# Nanobody variants against a Moraxella AlpA family phage regulatory protein

The starting design was a 126-residue nanobody modelled against an AlpA family phage regulatory protein from Moraxella. Nothing was measured experimentally: all structures and effects on binding were computed.

Target sequence: MQTLSKGGLSTAKDILPLLPFGRTTLWRKCKNGKFPKPQRLNASVTVWRNDEVNGWLANPSAWENFA

Starting design: QVQLVESGGALVQPGGSLRLSCAASGFSYYLLVMRWYRQAPGKEREWVAAILLGADRTVYEDSVKGRFTISRDDARNTVYLQMNSLKPEDTAVYYCAASDIGIMASTIDDKEYNHWGQGTQVTVSS

Folding the sequences together gives this model.
């Protein structure tokens, strides 16, 4: 299973190939707390922490249903 | 190596409030789940609250629901425990813990997955 490098940051372009869904679902999941929240590097660039995305990839159901 | 440092413990009156901090440093890994535990004298360490850092999703032990709030800063390096309406029963050493791999439901004790701090003393007394 491909994962993102530890400790880095990635854009949607970098993470979308690893996900079982597309850009629209990615943003919906972020809004609904079902995927890691992104952060802004600046006004134009939105990134995710690689380790959080990798955590989601390791077990999406457990991540989404954390309680 | 990951290091966790709790701070903010103090002596407070019943009904008072206190905010604890847990600062994480020495990252080789980003921490995904942060938890607070407490241990009263003569008792076993018990889980208090947890936060999934990526989603800001929180879970609380029943006796603290509505009184305690776990949160984090925007950089996700510091976790807070806001404790309101404090009771003598809340007197304990409070510990933060962190998991750097995998996300499971709330865990009361899992030495393999947790990095622990040294603790901070909270005393609630008249």
């Amino acid at each position: 299973m491909q994962t993102l490098s530890k400790g880095g940051l990635s854009t949607a372009k970098d993470i979308l190939p690893l996900l079982p869904f597309g850009r629209t679902t990615l943003w919906r999941k972020c809004k609904n707390g079902k995927f890691p929240k992104p952060q802004r590097l600046n006004a134009s660039v939105t990134v995710w922490r690689n380790d959080e995305v990798n955590g989601w990839l390791a077990n999406p159901s457990a991540w989404e249903n954390f309680a | 190596q990951v290091q966790l440092v709790e701070s903010g413990g103090a002596l407070v009156q019943p009904g008072g409030s206190l905010r604890l901090s847990c600062a994480a440093s020495g990252f080789s890994y980003y921490l995904l789940v942060m938890r607070w535990y407490r241990q009263a004298p003569g008792k076993e360490r018990e889980w208090v609250a947890a936060i999934l850092l990526g989603a800001d999703r929180t879970v609380y032990e029943d006796s603290v629901k509505g009184r305690f709030t776990i949160s984090r800063d925007d950089a996700r390096n510091t976790v807070y425990l806001q404790m309101n309406s404090l009771k003598p029963e809340d007197t304990a050493v409070y510990y933060c813990a962190a998991s750097d791999i995998g996300i499971m439901a709330s865990t009361i004790d899992d030495k393999e997955y947790n990095h622990w701090g040294q603790g901070t003393q909270v005393t609630v007394s008249s």

Numbering is sequential along each chain rather than by an antibody scheme, and residues belong to the binder unless marked as the target's.

The design sat on the target through CDR1 and CDR2. In CDR1, Tyr29 lay against target Lys6, Tyr30 against target Arg49 and Asp51, and Leu32 against target Gly55. Val33 joined Leu52, Ala55 and Val59 of CDR2 in covering a hydrophobic patch made of target Trp63, Phe66 and Ala67. Gly54 and Asp56 held target Lys37 by a backbone hydrogen bond and a salt bridge, respectively, while Arg57 hydrogen-bonded to the target's backbone. This design was the first running best.

Mutant 1. Tyr30 to Val with Ala55 to Asn was predicted to weaken binding greatly. Tyr30 had rested on target Arg49 and Asp51, with a backbone hydrogen bond to the latter, and Ala55 had touched target Trp63. The pair shrank a CDR1 side chain and put a polar amide in CDR2. The mutant could not be placed reliably, so its contacts offered no explanation and neither mutation could be blamed alone.

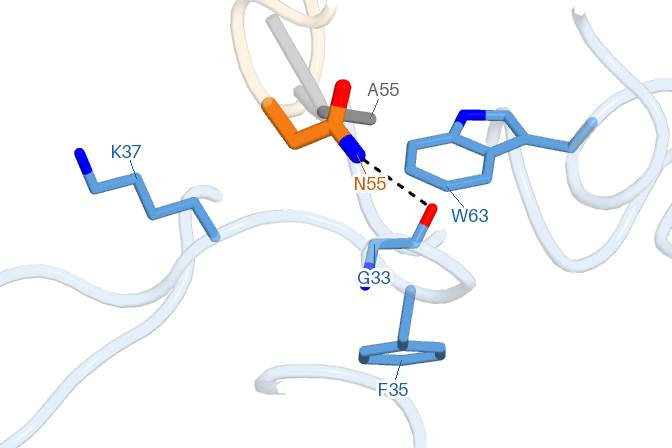
Ala55 to Asn near target Gly33, Lys37 and Trp63, with the old side chain in gray, the new one in orange and target residues in blue. Only one of the repeated predictions is pictured each time, with dashes for its possible hydrogen bonds; the text counts only contacts that most of the models share.

Mutant 2. Leu32 to Ser, Arg57 to Ile and Ala105 to Gln gave what was expected to be a much weaker binder, with no dependable pose. Leu32 had covered target Gly55, and Ala105 in CDR3 had grazed target Ala67. Arg57 had lain against target Phe66 and donated hydrogen bonds to the backbone of target Gly33, Trp63 and Glu64. An isoleucine side chain has neither charge nor donors, which may have contributed.

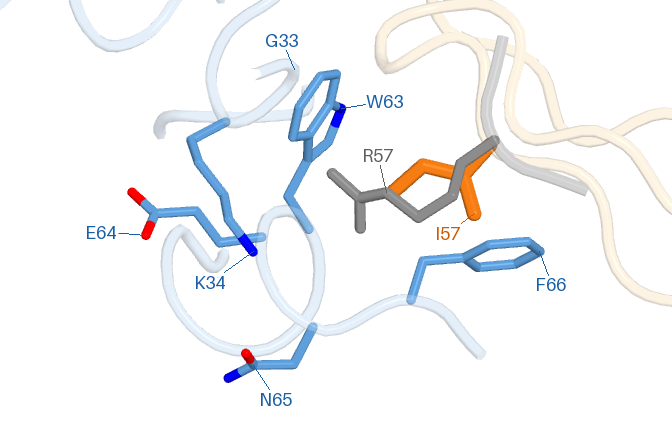
Arg57 to Ile, overlaid on the earlier pose, with target Gly33, Trp63, Glu64 and Phe66.

Mutant 3. Together, Gly54 to Met, Arg57 to His and Ile103 to Leu were expected to reduce affinity. Ile103 in CDR3 had made no lasting contact, so the CDR2 mutations were the likelier causes. Methionine added bulk where Gly54 had met the backbone of target Lys37, and histidine is shorter than arginine and mostly neutral. The new pose was too uncertain to check either idea.

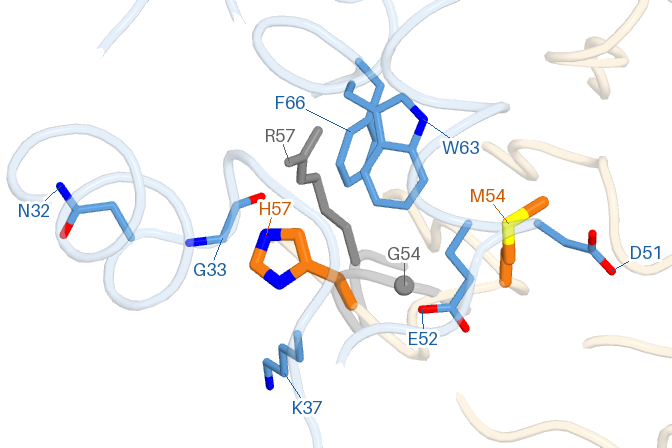
Arg57 to His and Gly54 to Met, with target Gly33, Lys37, Glu52, Trp63 and Phe66.

Mutant 4. Leu52 to Lys alone was predicted to weaken binding. The leucine had nestled against the rings of target Trp63 and Phe66, and no reliable placement emerged with lysine. Burying a charge in this hydrophobic contact would probably cost favorable interactions with water.

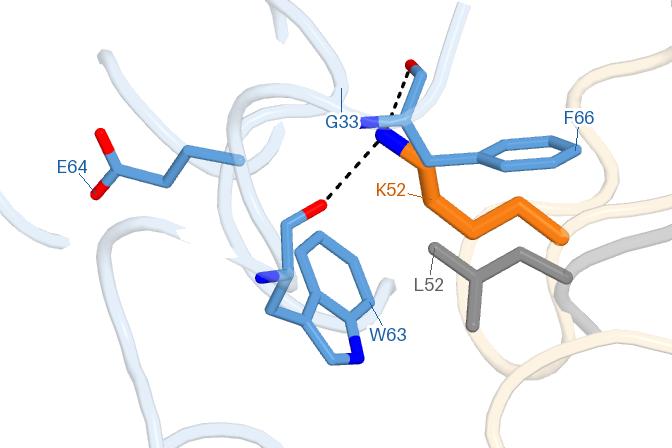
Leu52 to Lys beside target Trp63 and Phe66.

Mutant 5. A large drop in affinity was expected from Asp56 to Gln with Arg57 to Tyr. Both CDR2 charges were removed: glutamine could not keep the salt bridge to target Lys37, and tyrosine was unlikely to reproduce arginine's hydrogen bonds to the target's backbone. The complex was poorly defined, and the two effects could not be separated.

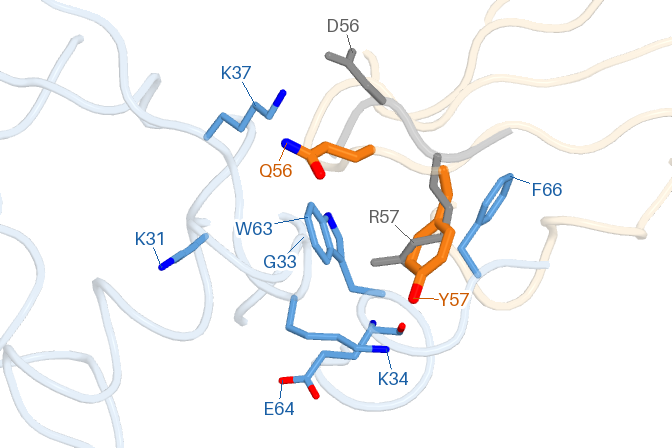
Arg57 to Tyr and Asp56 to Gln, overlaid on the earlier pose, with target Gly33, Lys37, Trp63 and Phe66.

Mutant 6. With Leu32 to Trp and Gly54 to Met, the design was expected to be a weaker binder. Both mutations enlarged residues that had approached the target's main chain, Leu32 at target Gly55 in a helix and Gly54 at target Lys37 in a loop. Crowding was plausible, although there was no trustworthy pose to show it.

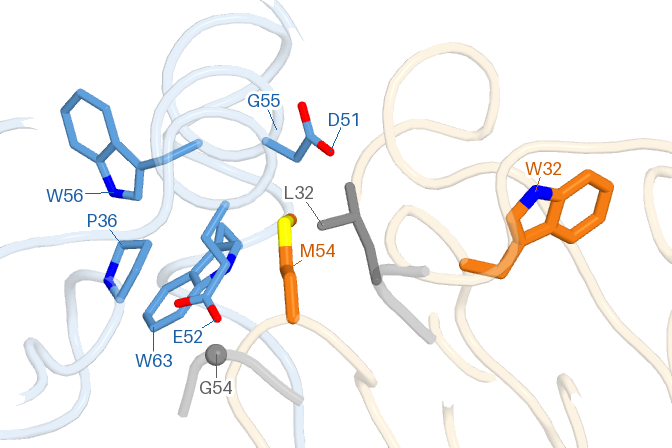
Gly54 to Met and Leu32 to Trp, with target Pro36, Glu52, Gly55 and Trp63.

Mutant 7. Leu52 to Trp plus Ala55 to Leu was predicted to weaken binding sharply, and the binder's position became uncertain. Both original residues had touched target Trp63, and Leu52 had also met target Phe66. The replacements were hydrophobic but larger, suggesting that fit mattered here as well as hydrophobicity.

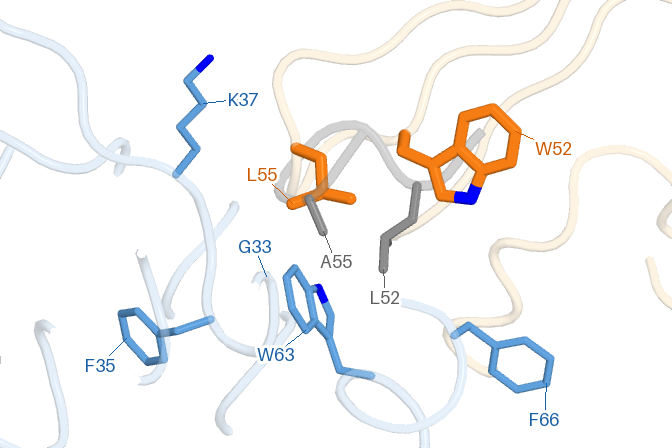
Leu52 to Trp and Ala55 to Leu, with target Gly33, Lys37, Trp63 and Phe66.

Mutant 8. Gly54 to Phe, on its own, was expected to reduce affinity severely. Glycine had formed a main-chain hydrogen bond with target Lys37, whereas the mutant had no settled pose. As with both methionine-containing mutants, a large side chain may have blocked this close approach or disfavored a loop shape open to glycine. The starting design remained the running best.

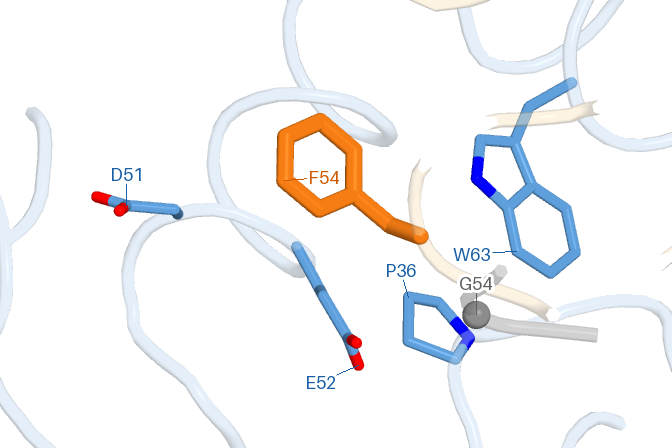
Gly54 to Phe among target Pro36, Asp51, Glu52 and Trp63.

Mutant 9. Tyr30 to Arg, Arg57 to Lys and Gly102 to Val were predicted to strengthen binding greatly, and this mutant became the running best. Gly102 in CDR3 had lacked a stable contact, but valine reached target Ala62 and Trp63. Ala105 gained a backbone hydrogen bond with target Ala67, Ala50 met target Phe66, and Tyr29 met target Gly7. Lys57 stayed against target Phe66, losing arginine's hydrogen bonds but also its closeness to positively charged target Lys34. Arg30 lost tyrosine's backbone hydrogen bond and came near another positive charge, target Lys6. Bringing CDR3 onto the hydrophobic patch seemed the likeliest benefit, though no mutation was isolated.

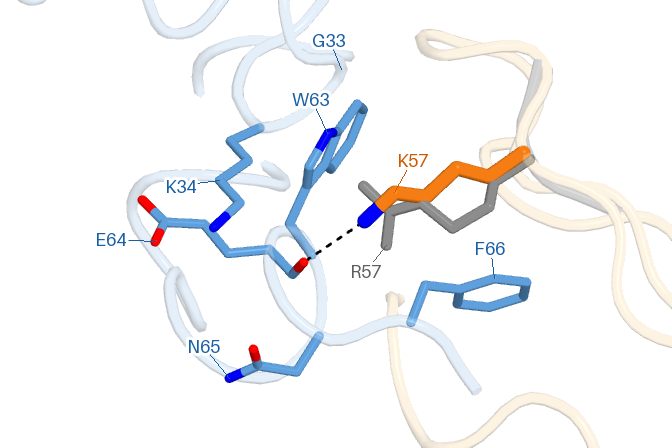
Arg57 to Lys, with target Gly33, Lys34, Trp63, Glu64 and Phe66.

Mutant 10. Adding Leu31 to Phe and Ala55 to Asn was expected to enhance affinity, and both were carried forward. Position 31 in CDR1 made no consistent contact before or after. Asn55 kept alanine's contact with target Trp63 and added a hydrogen bond to the backbone of target Gly33, a suitable partner for its amide. Val102 also reached target Phe66, Arg30 moved away from target Lys6, and Tyr29 left target Gly7 and Asp51. The new bond may have helped, but an indirect effect of Phe31 remained possible.

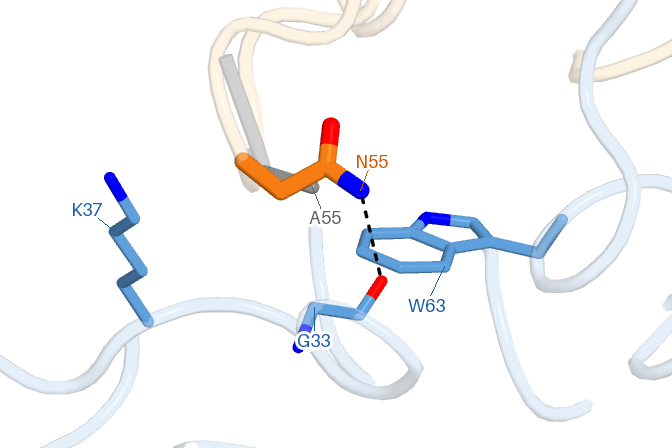
Ala55 to Asn beside target Gly33, Lys37 and Trp63.

Mutant 11. Arg30 to Val was expected to make a stronger binder and gave the new running best. Arginine had leaned on target Asp51, which valine only brushed. The benefit may have been indirect, since framework Arg76 gained a salt bridge with target Glu52, albeit near the like charge of target Arg49. The design now held both Val30 and Asn55, the pair that fared badly in mutant 1, so their effect evidently depended on the surrounding sequence.

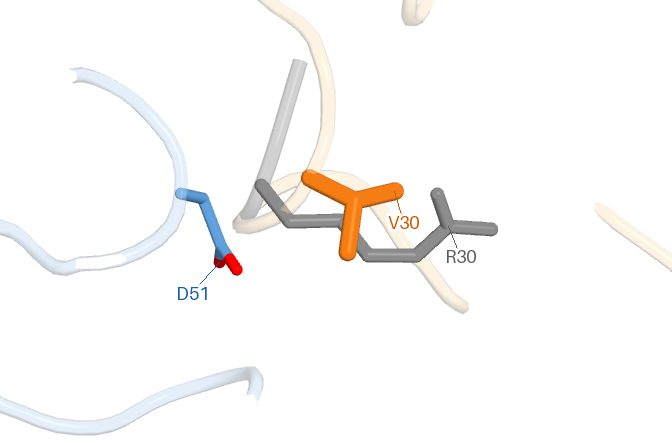
Arg30 to Val next to target Asp51.

Mutant 12. Asn55 to Gly was predicted to weaken binding substantially. Glycine kept neither the hydrogen bond to target Gly33 nor the contact with target Trp63, and neighboring Gly54 lost its bond to target Lys37. Leu32 shifted from target Glu52 to target Gly55, and Leu53 settled against target Asp51 and Glu52, without making up the loss. Asn55 probably helped hold this stretch of CDR2 in position.

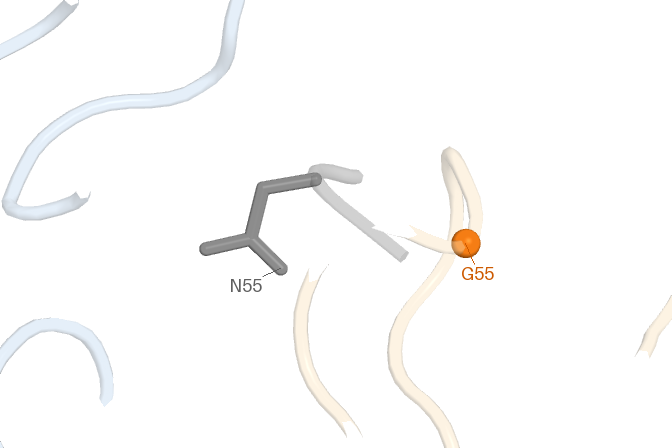
Asn55 to Gly, with the earlier binder overlaid on the new pose and no target residue near enough to draw.

Mutant 13. Lys57 to Arg was expected to leave affinity about unchanged, and lysine was kept. Lys57 by now only skimmed target Phe66, whereas arginine lay against it and hydrogen-bonded to its backbone. The added contacts brought no clear advantage, suggesting that either long, positive side chain would serve.

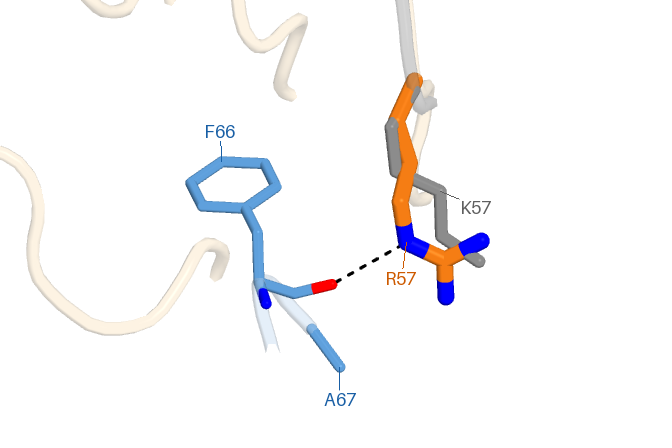
Lys57 to Arg beside target Phe66 and Ala67.

Mutant 14. After Leu52 to Ser, the design was expected to be a far weaker binder and could not be positioned with confidence. Small, polar serine could hardly cover target Trp63 and Phe66 as leucine had. Together with the lysine result, this pointed to a need for a well-fitted hydrophobic side chain.

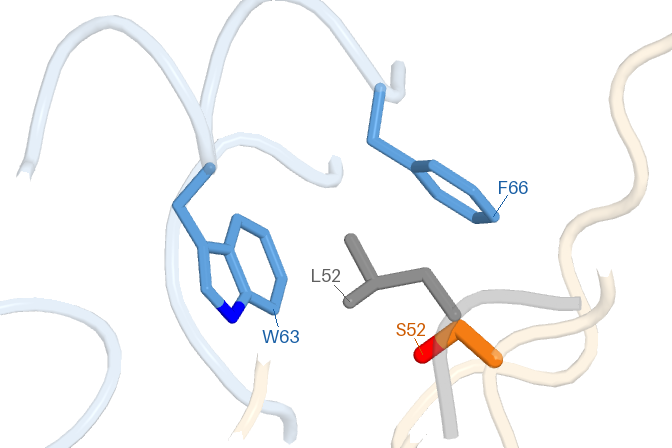
Leu52 to Ser, with target Trp63 and Phe66.

Mutant 15. Leu32 to Tyr was expected to reduce affinity greatly. Leucine had rested on target Glu52, while tyrosine sat over target Gly55, about a helical turn along. Lys57 gained contact with target Phe66, but Val102 lost its own. The larger CDR1 ring may have shifted the binder enough to loosen CDR3.

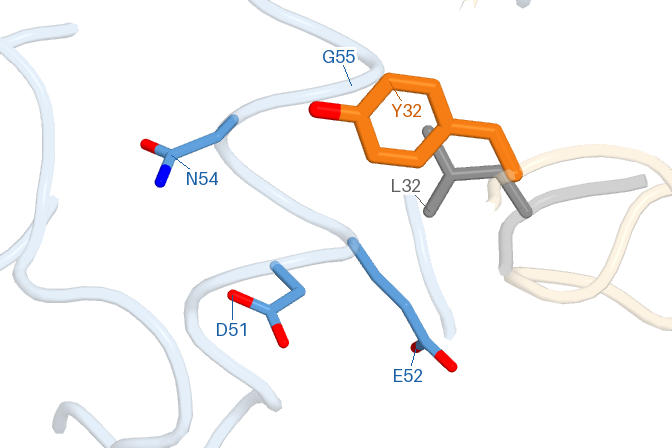
Leu32 to Tyr along target Asp51, Glu52, Asn54 and Gly55.

Mutant 16. Val30 to Ser made little difference to predicted binding, so the running best retained valine. Valine had only grazed target Asp51, and serine made similarly faint contact with target Arg49 and Asp51. In this background the position seemed to accept a small residue of either polarity.

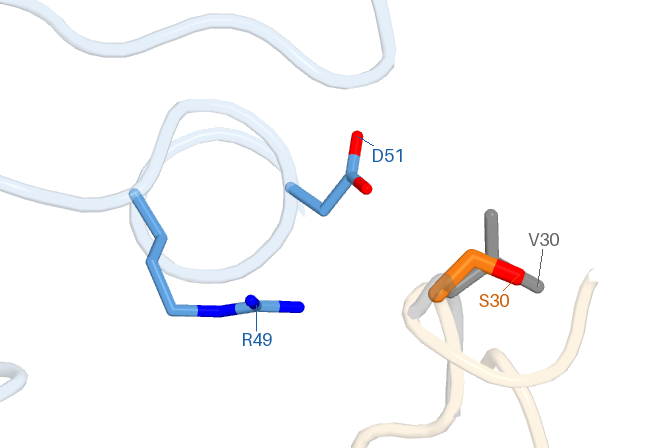
Val30 to Ser near target Arg49 and Asp51.

Mutant 17. Leu53 to Lys with Val102 to Ile was predicted to weaken binding by a wide margin. Leu53 in CDR2 had scarcely reached target Glu52. Lysine formed a salt bridge there but approached positive target Arg49, while Arg76 lost its bridge and Leu32 its contact with that same glutamate. Ile102 kept target Trp63 and Phe66 and added target Ala62. Lysine may merely have displaced an existing partner, though a poorer fit of isoleucine could not be excluded.

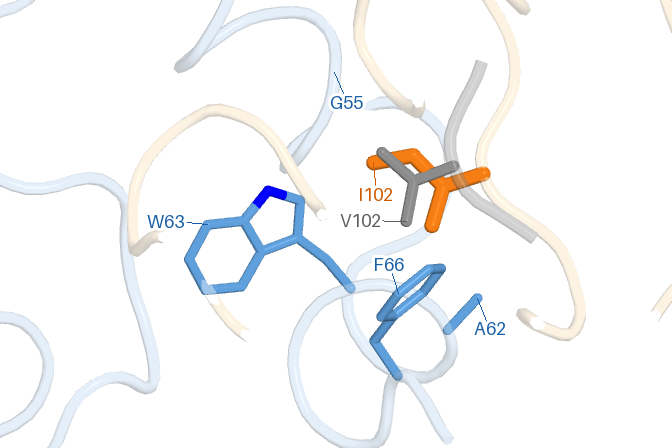
Val102 to Ile, with target Gly55, Ala62, Trp63 and Phe66.

Mutant 18. Combining Leu52 to Pro and Gly54 to Leu was expected to produce a much weaker binder, for which no credible pose emerged. Leu52 had covered target Trp63 and Phe66, and the Gly54 backbone had bonded to target Lys37 and Glu52. Proline restricts the main chain and leucine needs more room than glycine, so either could have distorted CDR2.

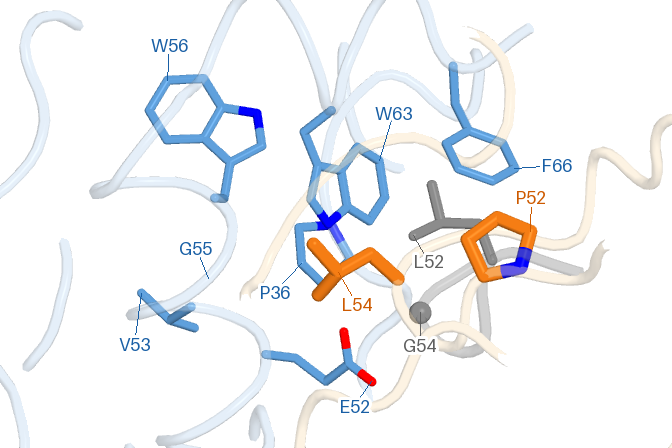
Gly54 to Leu and Leu52 to Pro, overlaid on the earlier pose, with target Pro36, Glu52, Trp63 and Phe66.

Mutant 19. Lys57 to Glu was predicted to weaken binding drastically and left the complex ill-defined. Lysine's slight touch on target Phe66 did not explain so large an effect. Since arginine had been tolerated, charge reversal was the likely cause, perhaps because a carboxylate is poorly suited to the target's nearby backbone carbonyls.

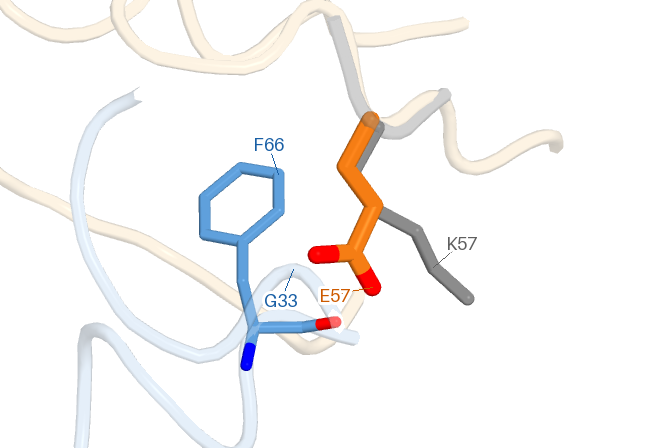
Lys57 to Glu, overlaid on the earlier pose, with target Gly33 and Phe66.

The best design overall was mutant 11, which had a confidently modelled interface and was expected to be a far stronger binder than the start. Its net mutations were Tyr30 to Val, Leu31 to Phe, Ala55 to Asn, Arg57 to Lys and Gly102 to Val.

Final design: QVQLVESGGALVQPGGSLRLSCAASGFSYVFLVMRWYRQAPGKEREWVAAILLGNDKTVYEDSVKGRFTISRDDARNTVYLQMNSLKPEDTAVYYCAASDIVIMASTIDDKEYNHWGQGTQVTVSS

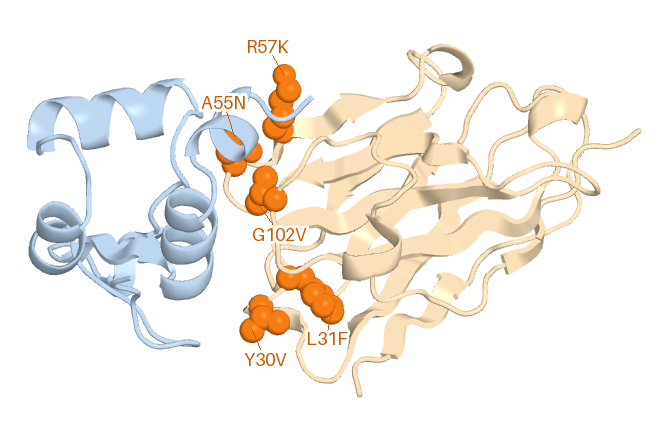
The whole final complex, with the target in pale blue, the binder in pale orange and side chains that differ from the start as orange spheres.

The predictions favored a binder that covered target Trp63, Phe66 and Ala67 with small or medium hydrophobic side chains. Leu52 was the best supported of these, joined by Val33, Ala50, Val59 and, from CDR3, Val102 and Ala105. Around that patch they favored polar anchors: Gly54 against the backbone of target Lys37, Asn55 bonded to target Gly33, and salt bridges from Asp56 to target Lys37 and from Arg76 to target Glu52, although neither bridge was tested alone. They also preferred lysine or arginine at position 57, leucine at 32 and, in the final background, a small residue at 30.

The predictions disfavored bulk at position 54, large rings at 32, polar or charged residues at 52, glycine at 55 and a negative charge at 57. Extra contacts did not reliably enhance predicted affinity, especially when existing ones were lost, and mutations that fared poorly in one background could still be useful in another.